# A minibinder at the strand edge of a thioesterase

A phenylalanine marks the middle of this site on a thioesterase from Alphaproteobacteria. It projects from a β-strand whose backbone is open to pairing, beside a helix bearing polar and charged side chains.

Target sequence: MSEVDLTDRSVYATWTQDIVRYRDLDPNGHVNNGAINQYFEDGRIHLRDERMVGLDENLLRGFAIKKFTATYHAALSYPATVDIGTVVLRIGNSSFVLGQGVFNNDLCIATADVISVFFDSETGKSKALPDPVRNALVSAEVKK

Starting minibinder, 83 residues: DDDDFDDDDDFDDDDDFGDSELIPRYRGRVGNTEFTLTLRYRYRRNPDGSLTRILIITFEGINIRSSSTLNRIMYRFVMANVQ

The two are predicted to dock like this:
Amino acid sequence: MSEVDLTDRSVYATWTQDIVRYRDLDPNGHVNNGAINQYFEDGRIHLRDERMVGLDENLLRGFAIKKFTATYHAALSYPATVDIGTVVLRIGNSSFVLGQGVFNNDLCIATADVISVFFDSETGKSKALPDPVRNALVSAEVKK
Amino acid sequence: DDDDFDDDDDFDDDDDFGDSELIPRYRGRVGNTEFTLTLRYRYRRNPDGSLTRILIITFEGINIRSSSTLNRIMYRFVMANVQ
Repeated sequence: MSEVDLTDRSVYATWTQDIVRYRDLDPNGHVNNGAINQYFEDGRIHLRDERMVGLDENLLRGFAIKKFTATYHAALSYPATVDIGTVVLRIGNSSFVLGQGVFNNDLCIATADVISVFFDSETGKSKALPDPVRNALVSAEVKK
Repeated sequence: DDDDFDDDDDFDDDDDFGDSELIPRYRGRVGNTEFTLTLRYRYRRNPDGSLTRILIITFEGINIRSSSTLNRIMYRFVMANVQ
């Protein structure tokens, strides 16, 4: 279990922003969980784009989400923008854990813990993180 | 598994008695990918004494490569089981 408080904006290494769209709302007028999960994905893509510039296309095809746990802390209405923070919580031999938070100003809307595994697409077995990927992840690791 | 992350205790919290309402573990398949989906509720007491229900969704699968697939599964399952 991580000791990192994902509801605290200061823990995050990278940030991106999304605009809440009217089509993101559920029938009760609140941003639906599926839209929030898309905001989480935008944050992961941003981390990759920012820290893994020039890395081989095979990086994208070699990772899979093993486990995704999201906690939806507060409802969000339209109109709004959200800030999406992403940080690397742990780096293993073939896997890593990302922490994420979706914020509307100072309000934490949702947090997530994402475990990803690097694998050989032909055998389906896990394999060690390539050094360039490991180095990029270290650059976004949570500070103590 | 050769992953040197030991997070088995996170996977073993299925027996956690802290949840008030639990939708049982749902197993499904999209294409050749098998997955498990768990919905859990936790209650937080507000300063005024009321309760806020916090939804926790855990998805666990093999070869889930994009959030769009994960979102489609979670949206369909949540809409069928959580209002």

The binder lays its third strand along target residues Lys66 to Tyr72 and rests its helix against target Gln38, Glu41 and Phe68. All structures and outcomes here are computed predictions of the interface and its quality, with no experiment behind them. Each trial edits the template, meaning the best design so far.

## The helix and the paired strand

Trial 1. Once Ile62→Pro and Leu70→Met are introduced, the predicted interaction strengthens. In the binder's helix, Met70 keeps leucine's contact with target Phe68 and also reaches Ile65, perhaps because its flexible chain fits this nonpolar patch better. Binder Pro62, in a loop, grazes target Lys66, while binder Asn63 and Tyr75 gain contacts with target Ala64 and Asn32, respectively. Both edits enter the template.

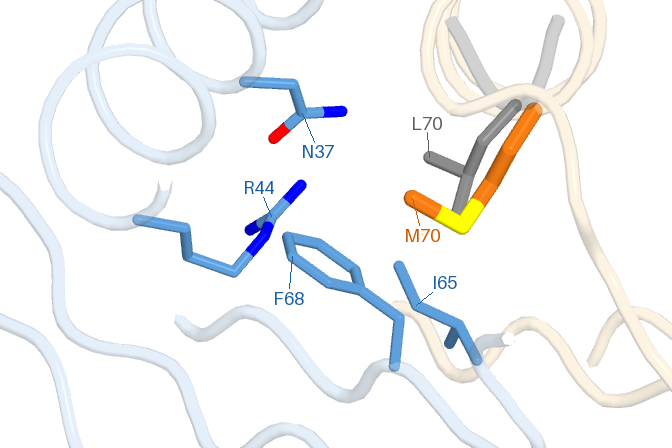
Leu70→Met near target Ile65 and Phe68, with the old side chain gray, the new one orange and target residues blue. Dashes in these pictures mark polar contacts in a single prediction; some don't hold up in repeat predictions, and the text doesn't count them.

Trial 2. The bottom line on Asp3→Arg, Asp7→Val and Asn71→Tyr is poorer predicted binding. Binder Asn71 touches target Asn37; tyrosine adds Gln38, Glu41 and Phe68, with hydrogen bonds to Arg44 and the Asn37 backbone. However, binder Ser67 trades its hydrogen bond to target Arg44 for one to Glu41, and both edited loop positions lose faint contacts. A residue can touch more without the design improving.

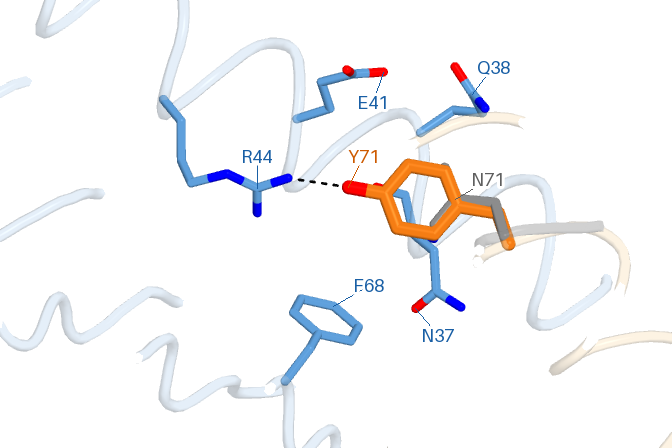
Asn71→Tyr with target Asn37, Gln38, Glu41, Arg44 and Phe68.

Trial 3. Ile57→Glu with Glu60→Lys is likely a large setback for modelled binding. In the template's strand, Ile57 pairs with target Ala70 and leans on Tyr72, while binder Glu60 lies against target Lys67. The variant cannot be placed reliably. A charge against the aromatic ring, or lysine beside lysine, could be responsible.

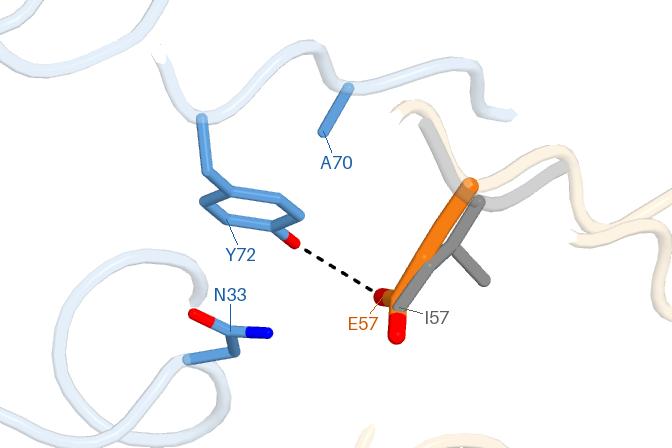
Ile57→Glu with target Asn33, Ala70 and Tyr72.

## The connecting loop and the helix face

Trial 4. The variant with Ile64→Gly, Arg65→Met and Asn71→Leu, set against the template, is predicted to bind more strongly. The backbone hydrogen bond to target Ile65 passes from binder loop position 64 to Met65. Binder Leu71 spreads beyond target Asn37 to Gln38 and Glu41, plausibly against the carbon portions of these polar side chains. Binder Ser67 gains a hydrogen bond to target Glu41, although binder Asn63 and Tyr75 lose their recent contacts. All three edits are kept.

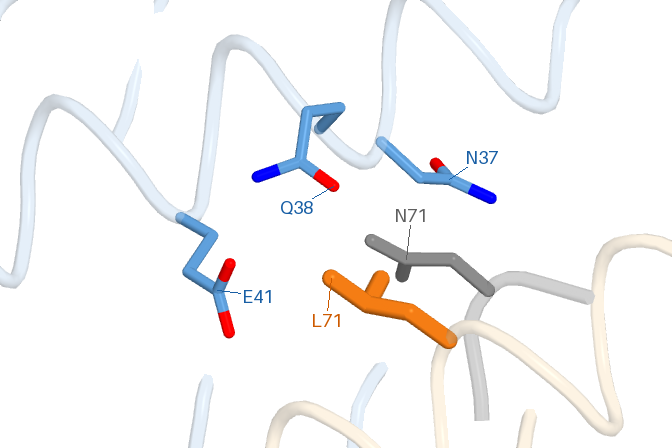
Asn71→Leu with target Asn37, Gln38 and Glu41.

Trial 5. With Asp12→Glu and Leu71→Lys in place, the computed interaction weakens. Binder position 12 has no lasting contact either way. Binder Lys71 forms a salt bridge with target Glu41 and a hydrogen bond to Gln38, but leaves Asn37, and the binder shifts. These polar bonds may not repay the loss of leucine's packing.

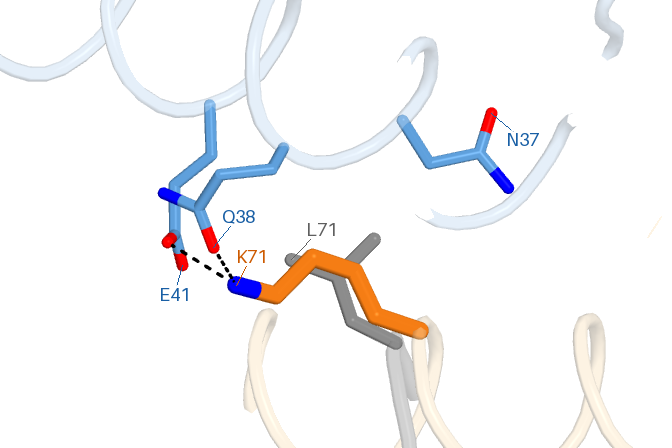
Leu71→Lys with target Asn37, Gln38 and Glu41.

## Along the strand and the helix's far end

Trial 6. For Phe35→Tyr and Leu55→Ile, the prediction comes down to improved binding. Binder position 35, on the second strand, makes no steady target contact, and Ile55 repeats leucine's backbone pairing and packing with target Tyr72. The contacts do not explain the gain, though β-branched isoleucine generally favors strands. Both edits carry forward.

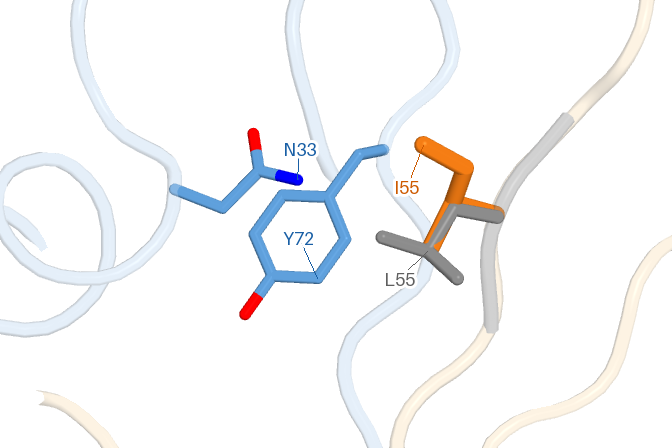
Leu55→Ile with target Asn33 and Tyr72.

Trial 7. Asp15→Pro with Val78→Ser is expected to be a major setback. Binder Asp15 is a loop residue with no steady partner, whereas Val78, in the helix, rests on target Asn33. No dependable pose emerges. Serine may weaken the helix or its packing, or proline may distort the loop.

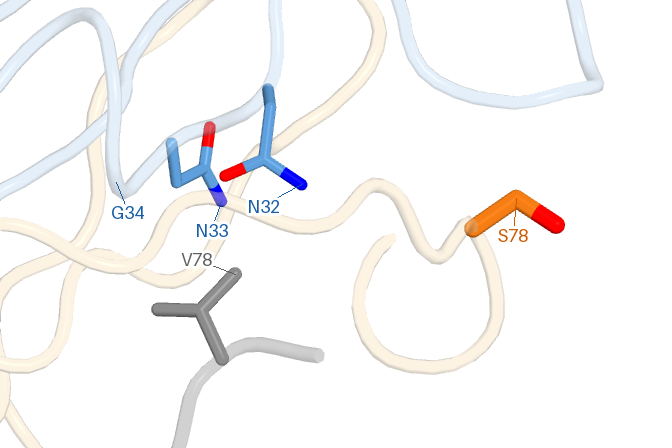
Val78→Ser, laid onto the template's pose, with target Asn32, Asn33 and Gly34.

Trial 8. Compared with the template, the Phe59→Ala and Tyr75→Ile variant is modelled as a far weaker binder. Binder Phe59 pairs with the backbone of target Phe68, and binder Tyr75 covers target Gly34. The variant's placement is uncertain. Alanine could make the same backbone bond, so the missing rings may matter, possibly for the binder's own fold.

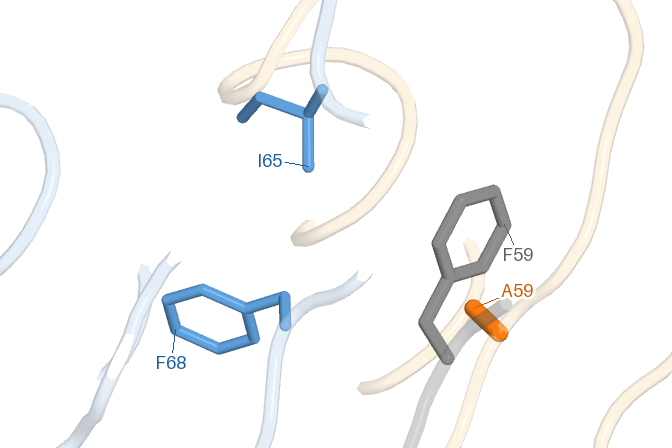
Phe59→Ala, laid onto the template's pose, with target Ile65 and Phe68.

## The loops and their neighbors

Trial 9. Once Asp6→Trp, Gly64→Phe and Leu71→Asn are made, the predicted interaction weakens sharply. Binder loop position 6 loses its salt bridge with target Lys66. Binder Phe64 gains contacts with target Ala64 and Val117, and binder Asn71 replaces packing against target Glu41 with a hydrogen bond. Losing the charge pair and the leucine may outweigh these additions.

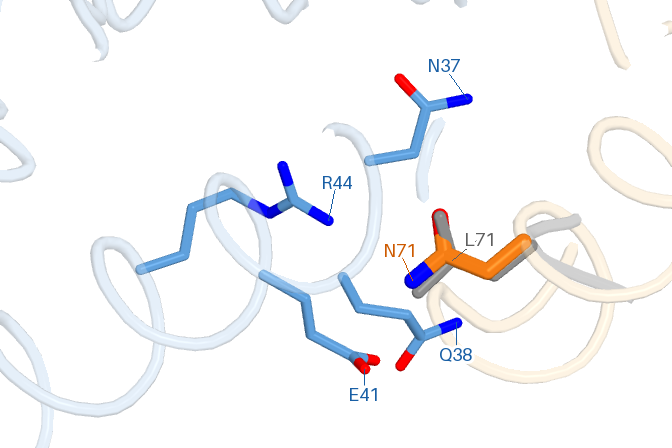
Leu71→Asn with target Asn37, Gln38, Glu41 and Arg44.

Trial 10. The verdict on Ile55→Leu and Met65→Arg, both returns to starting residues, is much poorer predicted binding. Binder Leu55 still holds target Tyr72, but the backbone bond to target Ile65 moves from binder position 65 to Ser66. The pose shifts, and binder Thr58 and Ser67 lose their hydrogen bonds to the target. The altered loop pairing is a plausible cause, though neither edit is isolated.

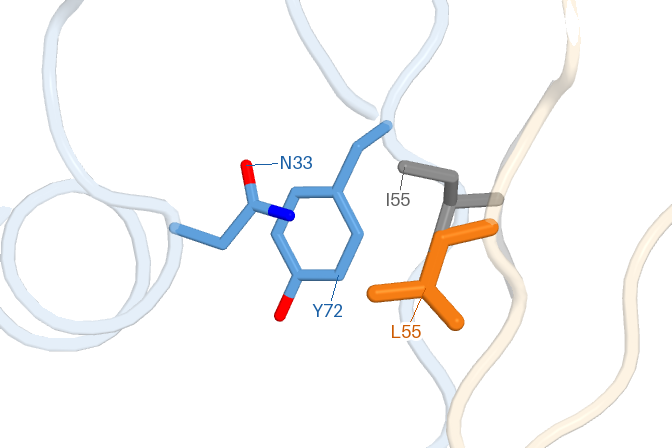
Ile55→Leu with target Asn33 and Tyr72.

Trial 11. Asp6→Lys with Gly61→Leu is a predicted setback. Binder strand position 61 keeps its backbone bond to target Lys66 and gains nothing from the added bulk. Binder Lys6 forfeits the salt bridge to that same lysine, again suggesting that an acid is useful here.

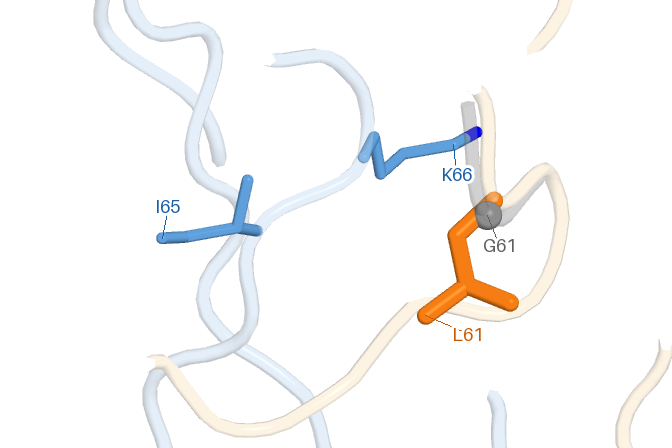
Gly61→Leu with target Ile65 and Lys66.

Trial 12. The Phe5→Val and Ile56→Val variant is computed to bind about as well as the template. Binder loop position 5 has no steady contact in either, and Val56 meets target Thr71 as isoleucine does, preserving a β-branched strand residue. The template stays unchanged.

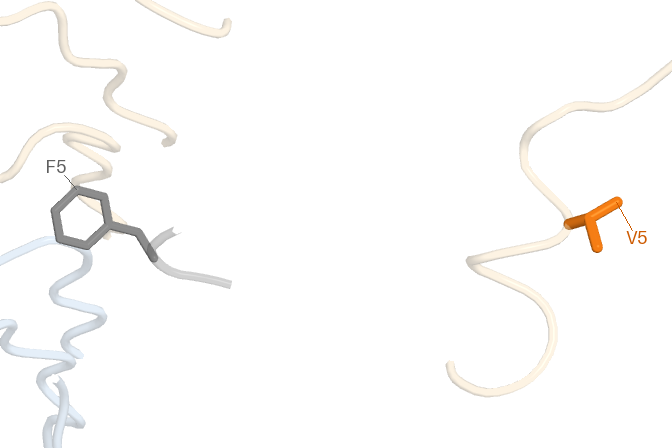
Phe5→Val, with the old binder laid onto the new pose and no target residue near enough to draw.

Trial 13. After Phe5→Tyr and Phe11→Leu, the predicted interaction persists essentially unaltered. Binder position 5 remains unengaged. Binder Leu11 gives up phenylalanine's contacts with target Arg90, Gly92 and Val97, which suggests this loop packing contributes little. Neither edit is kept.

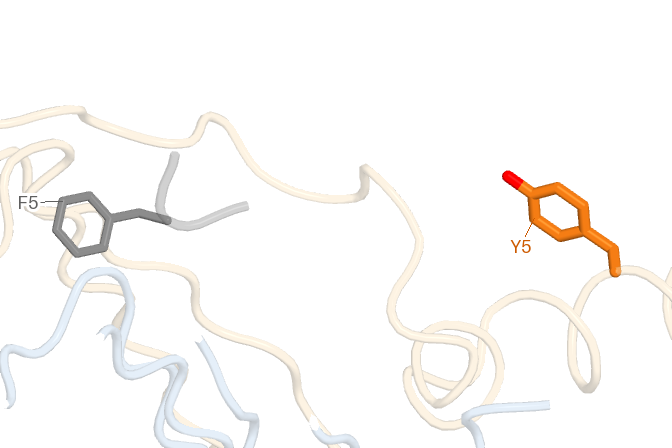
Phe5→Tyr, with the old binder laid onto the new pose and no target residue within drawing range.

## The strand ends and the surroundings of target Phe68

Trial 14. The net result of Asp19→Gly, Tyr26→Glu and Gly61→Ala is improved predicted binding. Binder positions 19, in a loop, and 26, on the first strand, have no lasting target contact, and Ala61 retains the backbone bond to target Lys66. The contacts leave the gain unexplained, though alanine might steady the strand. All three edits join the template.

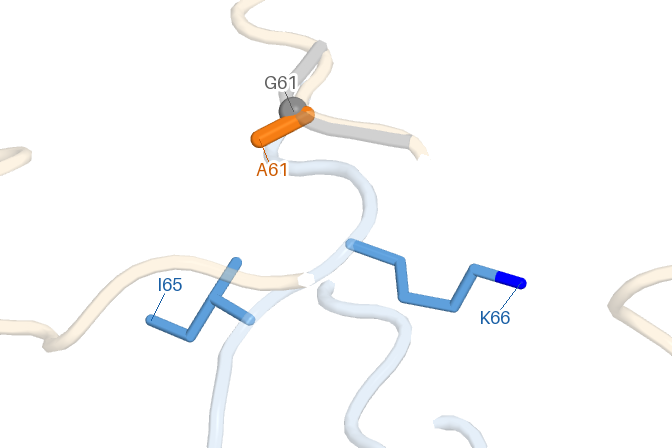
Gly61→Ala with target Ile65 and Lys66.

Trial 15. Arg53→Val with Met74→Arg is likely a severe setback for computed binding. Binder Arg53, on the paired strand, only brushes target Tyr72, while Met74 in the binder's helix presses against target Phe68. The variant finds no trustworthy pose, perhaps because arginine brings charge into a nonpolar contact.

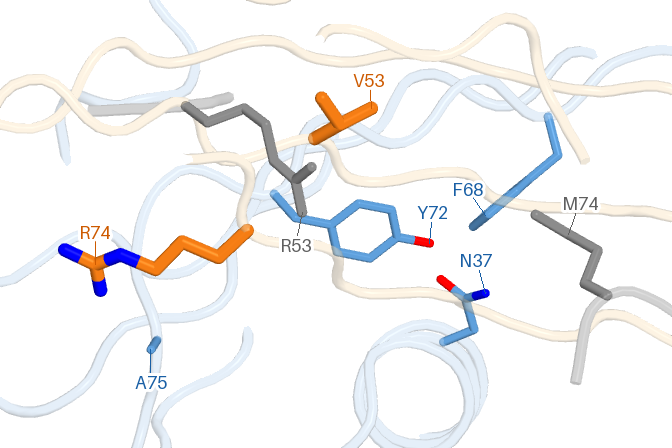
Met74→Arg and Arg53→Val, laid onto the template's pose, with target Asn37, Phe68, Tyr72 and Ala75.

Trial 16. The Phe59→Tyr and Ala61→Gly variant, set beside the template, is a weaker predicted binder. Both strand positions keep their backbone bonds. Binder Tyr59 adds contacts from target Ile65 through Phe68 and a hydrogen bond to the Ile65 backbone, but the pose shifts. Accommodating the hydroxyl, or loosening the strand with glycine, may cost more than these contacts return.

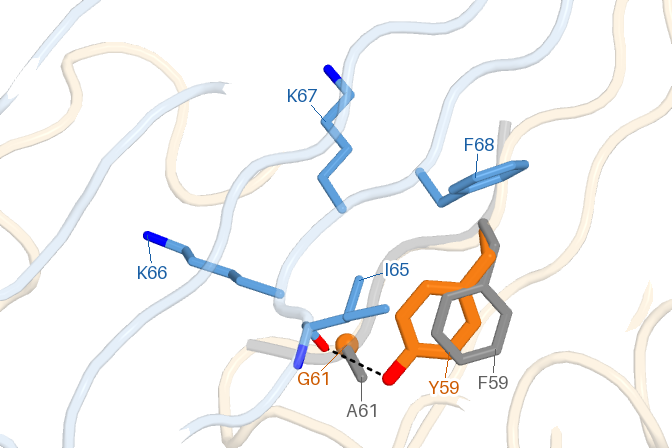
Phe59→Tyr and Ala61→Gly with target Ile65, Lys66, Lys67 and Phe68.

## The whole interface

The best design comes from trial 14 and also carries the edits of trials 1, 4 and 6. It is predicted to bind far better than the start, with a confidently modelled interface.

Final sequence: DDDDFDDDDDFDDDDDFGGSELIPRERGRVGNTEYTLTLRYRYRRNPDGSLTRIIIITFEAPNGMSSSTMLRIMYRFVMANVQ

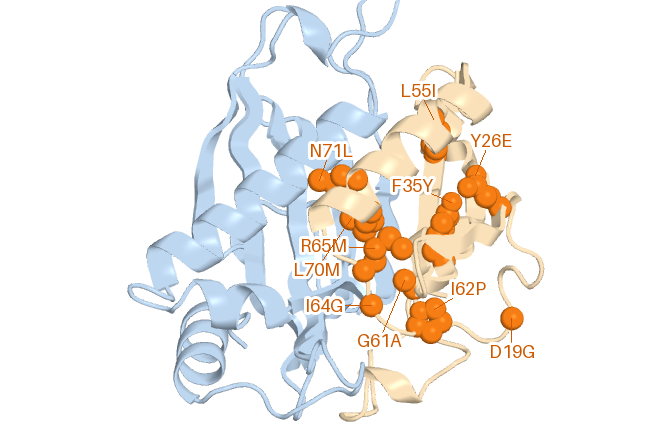
The final complex, with the target pale blue, the binder pale orange and side chains that differ from the start as orange spheres.

The predictions favor a binder strand whose positions 55, 57, 59 and 61 pair with target Tyr72, Ala70, Phe68 and Lys66. The preferred side chains are isoleucine at 55 and 57, phenylalanine at 59 and a small alanine at 61, with binder Met65 extending the pairing to target Ile65.

On the binder's helix, they favor nonpolar packing: Met70 and Met74 against target Phe68, Leu71 across target Asn37, Gln38 and Glu41, and Tyr75 and Val78 over target Asn32 to Gly34. Binder Thr58 adds a hydrogen bond to target Thr69, and binder Ser67 bonds to target Glu41 and Arg44. Acidic loop residues appear to suit the target's lysines, with binder Asp16 meeting target Lys67 in the final model.

Because every trial combines edits, these preferences are inferences. The predictions disfavor charge at binder positions 57, 65 and 74, polar replacements for Leu71 or Val78, and loss of Asp6 or the rings at 59 and 75. Extra contacts that come with a shifted pose also fare poorly.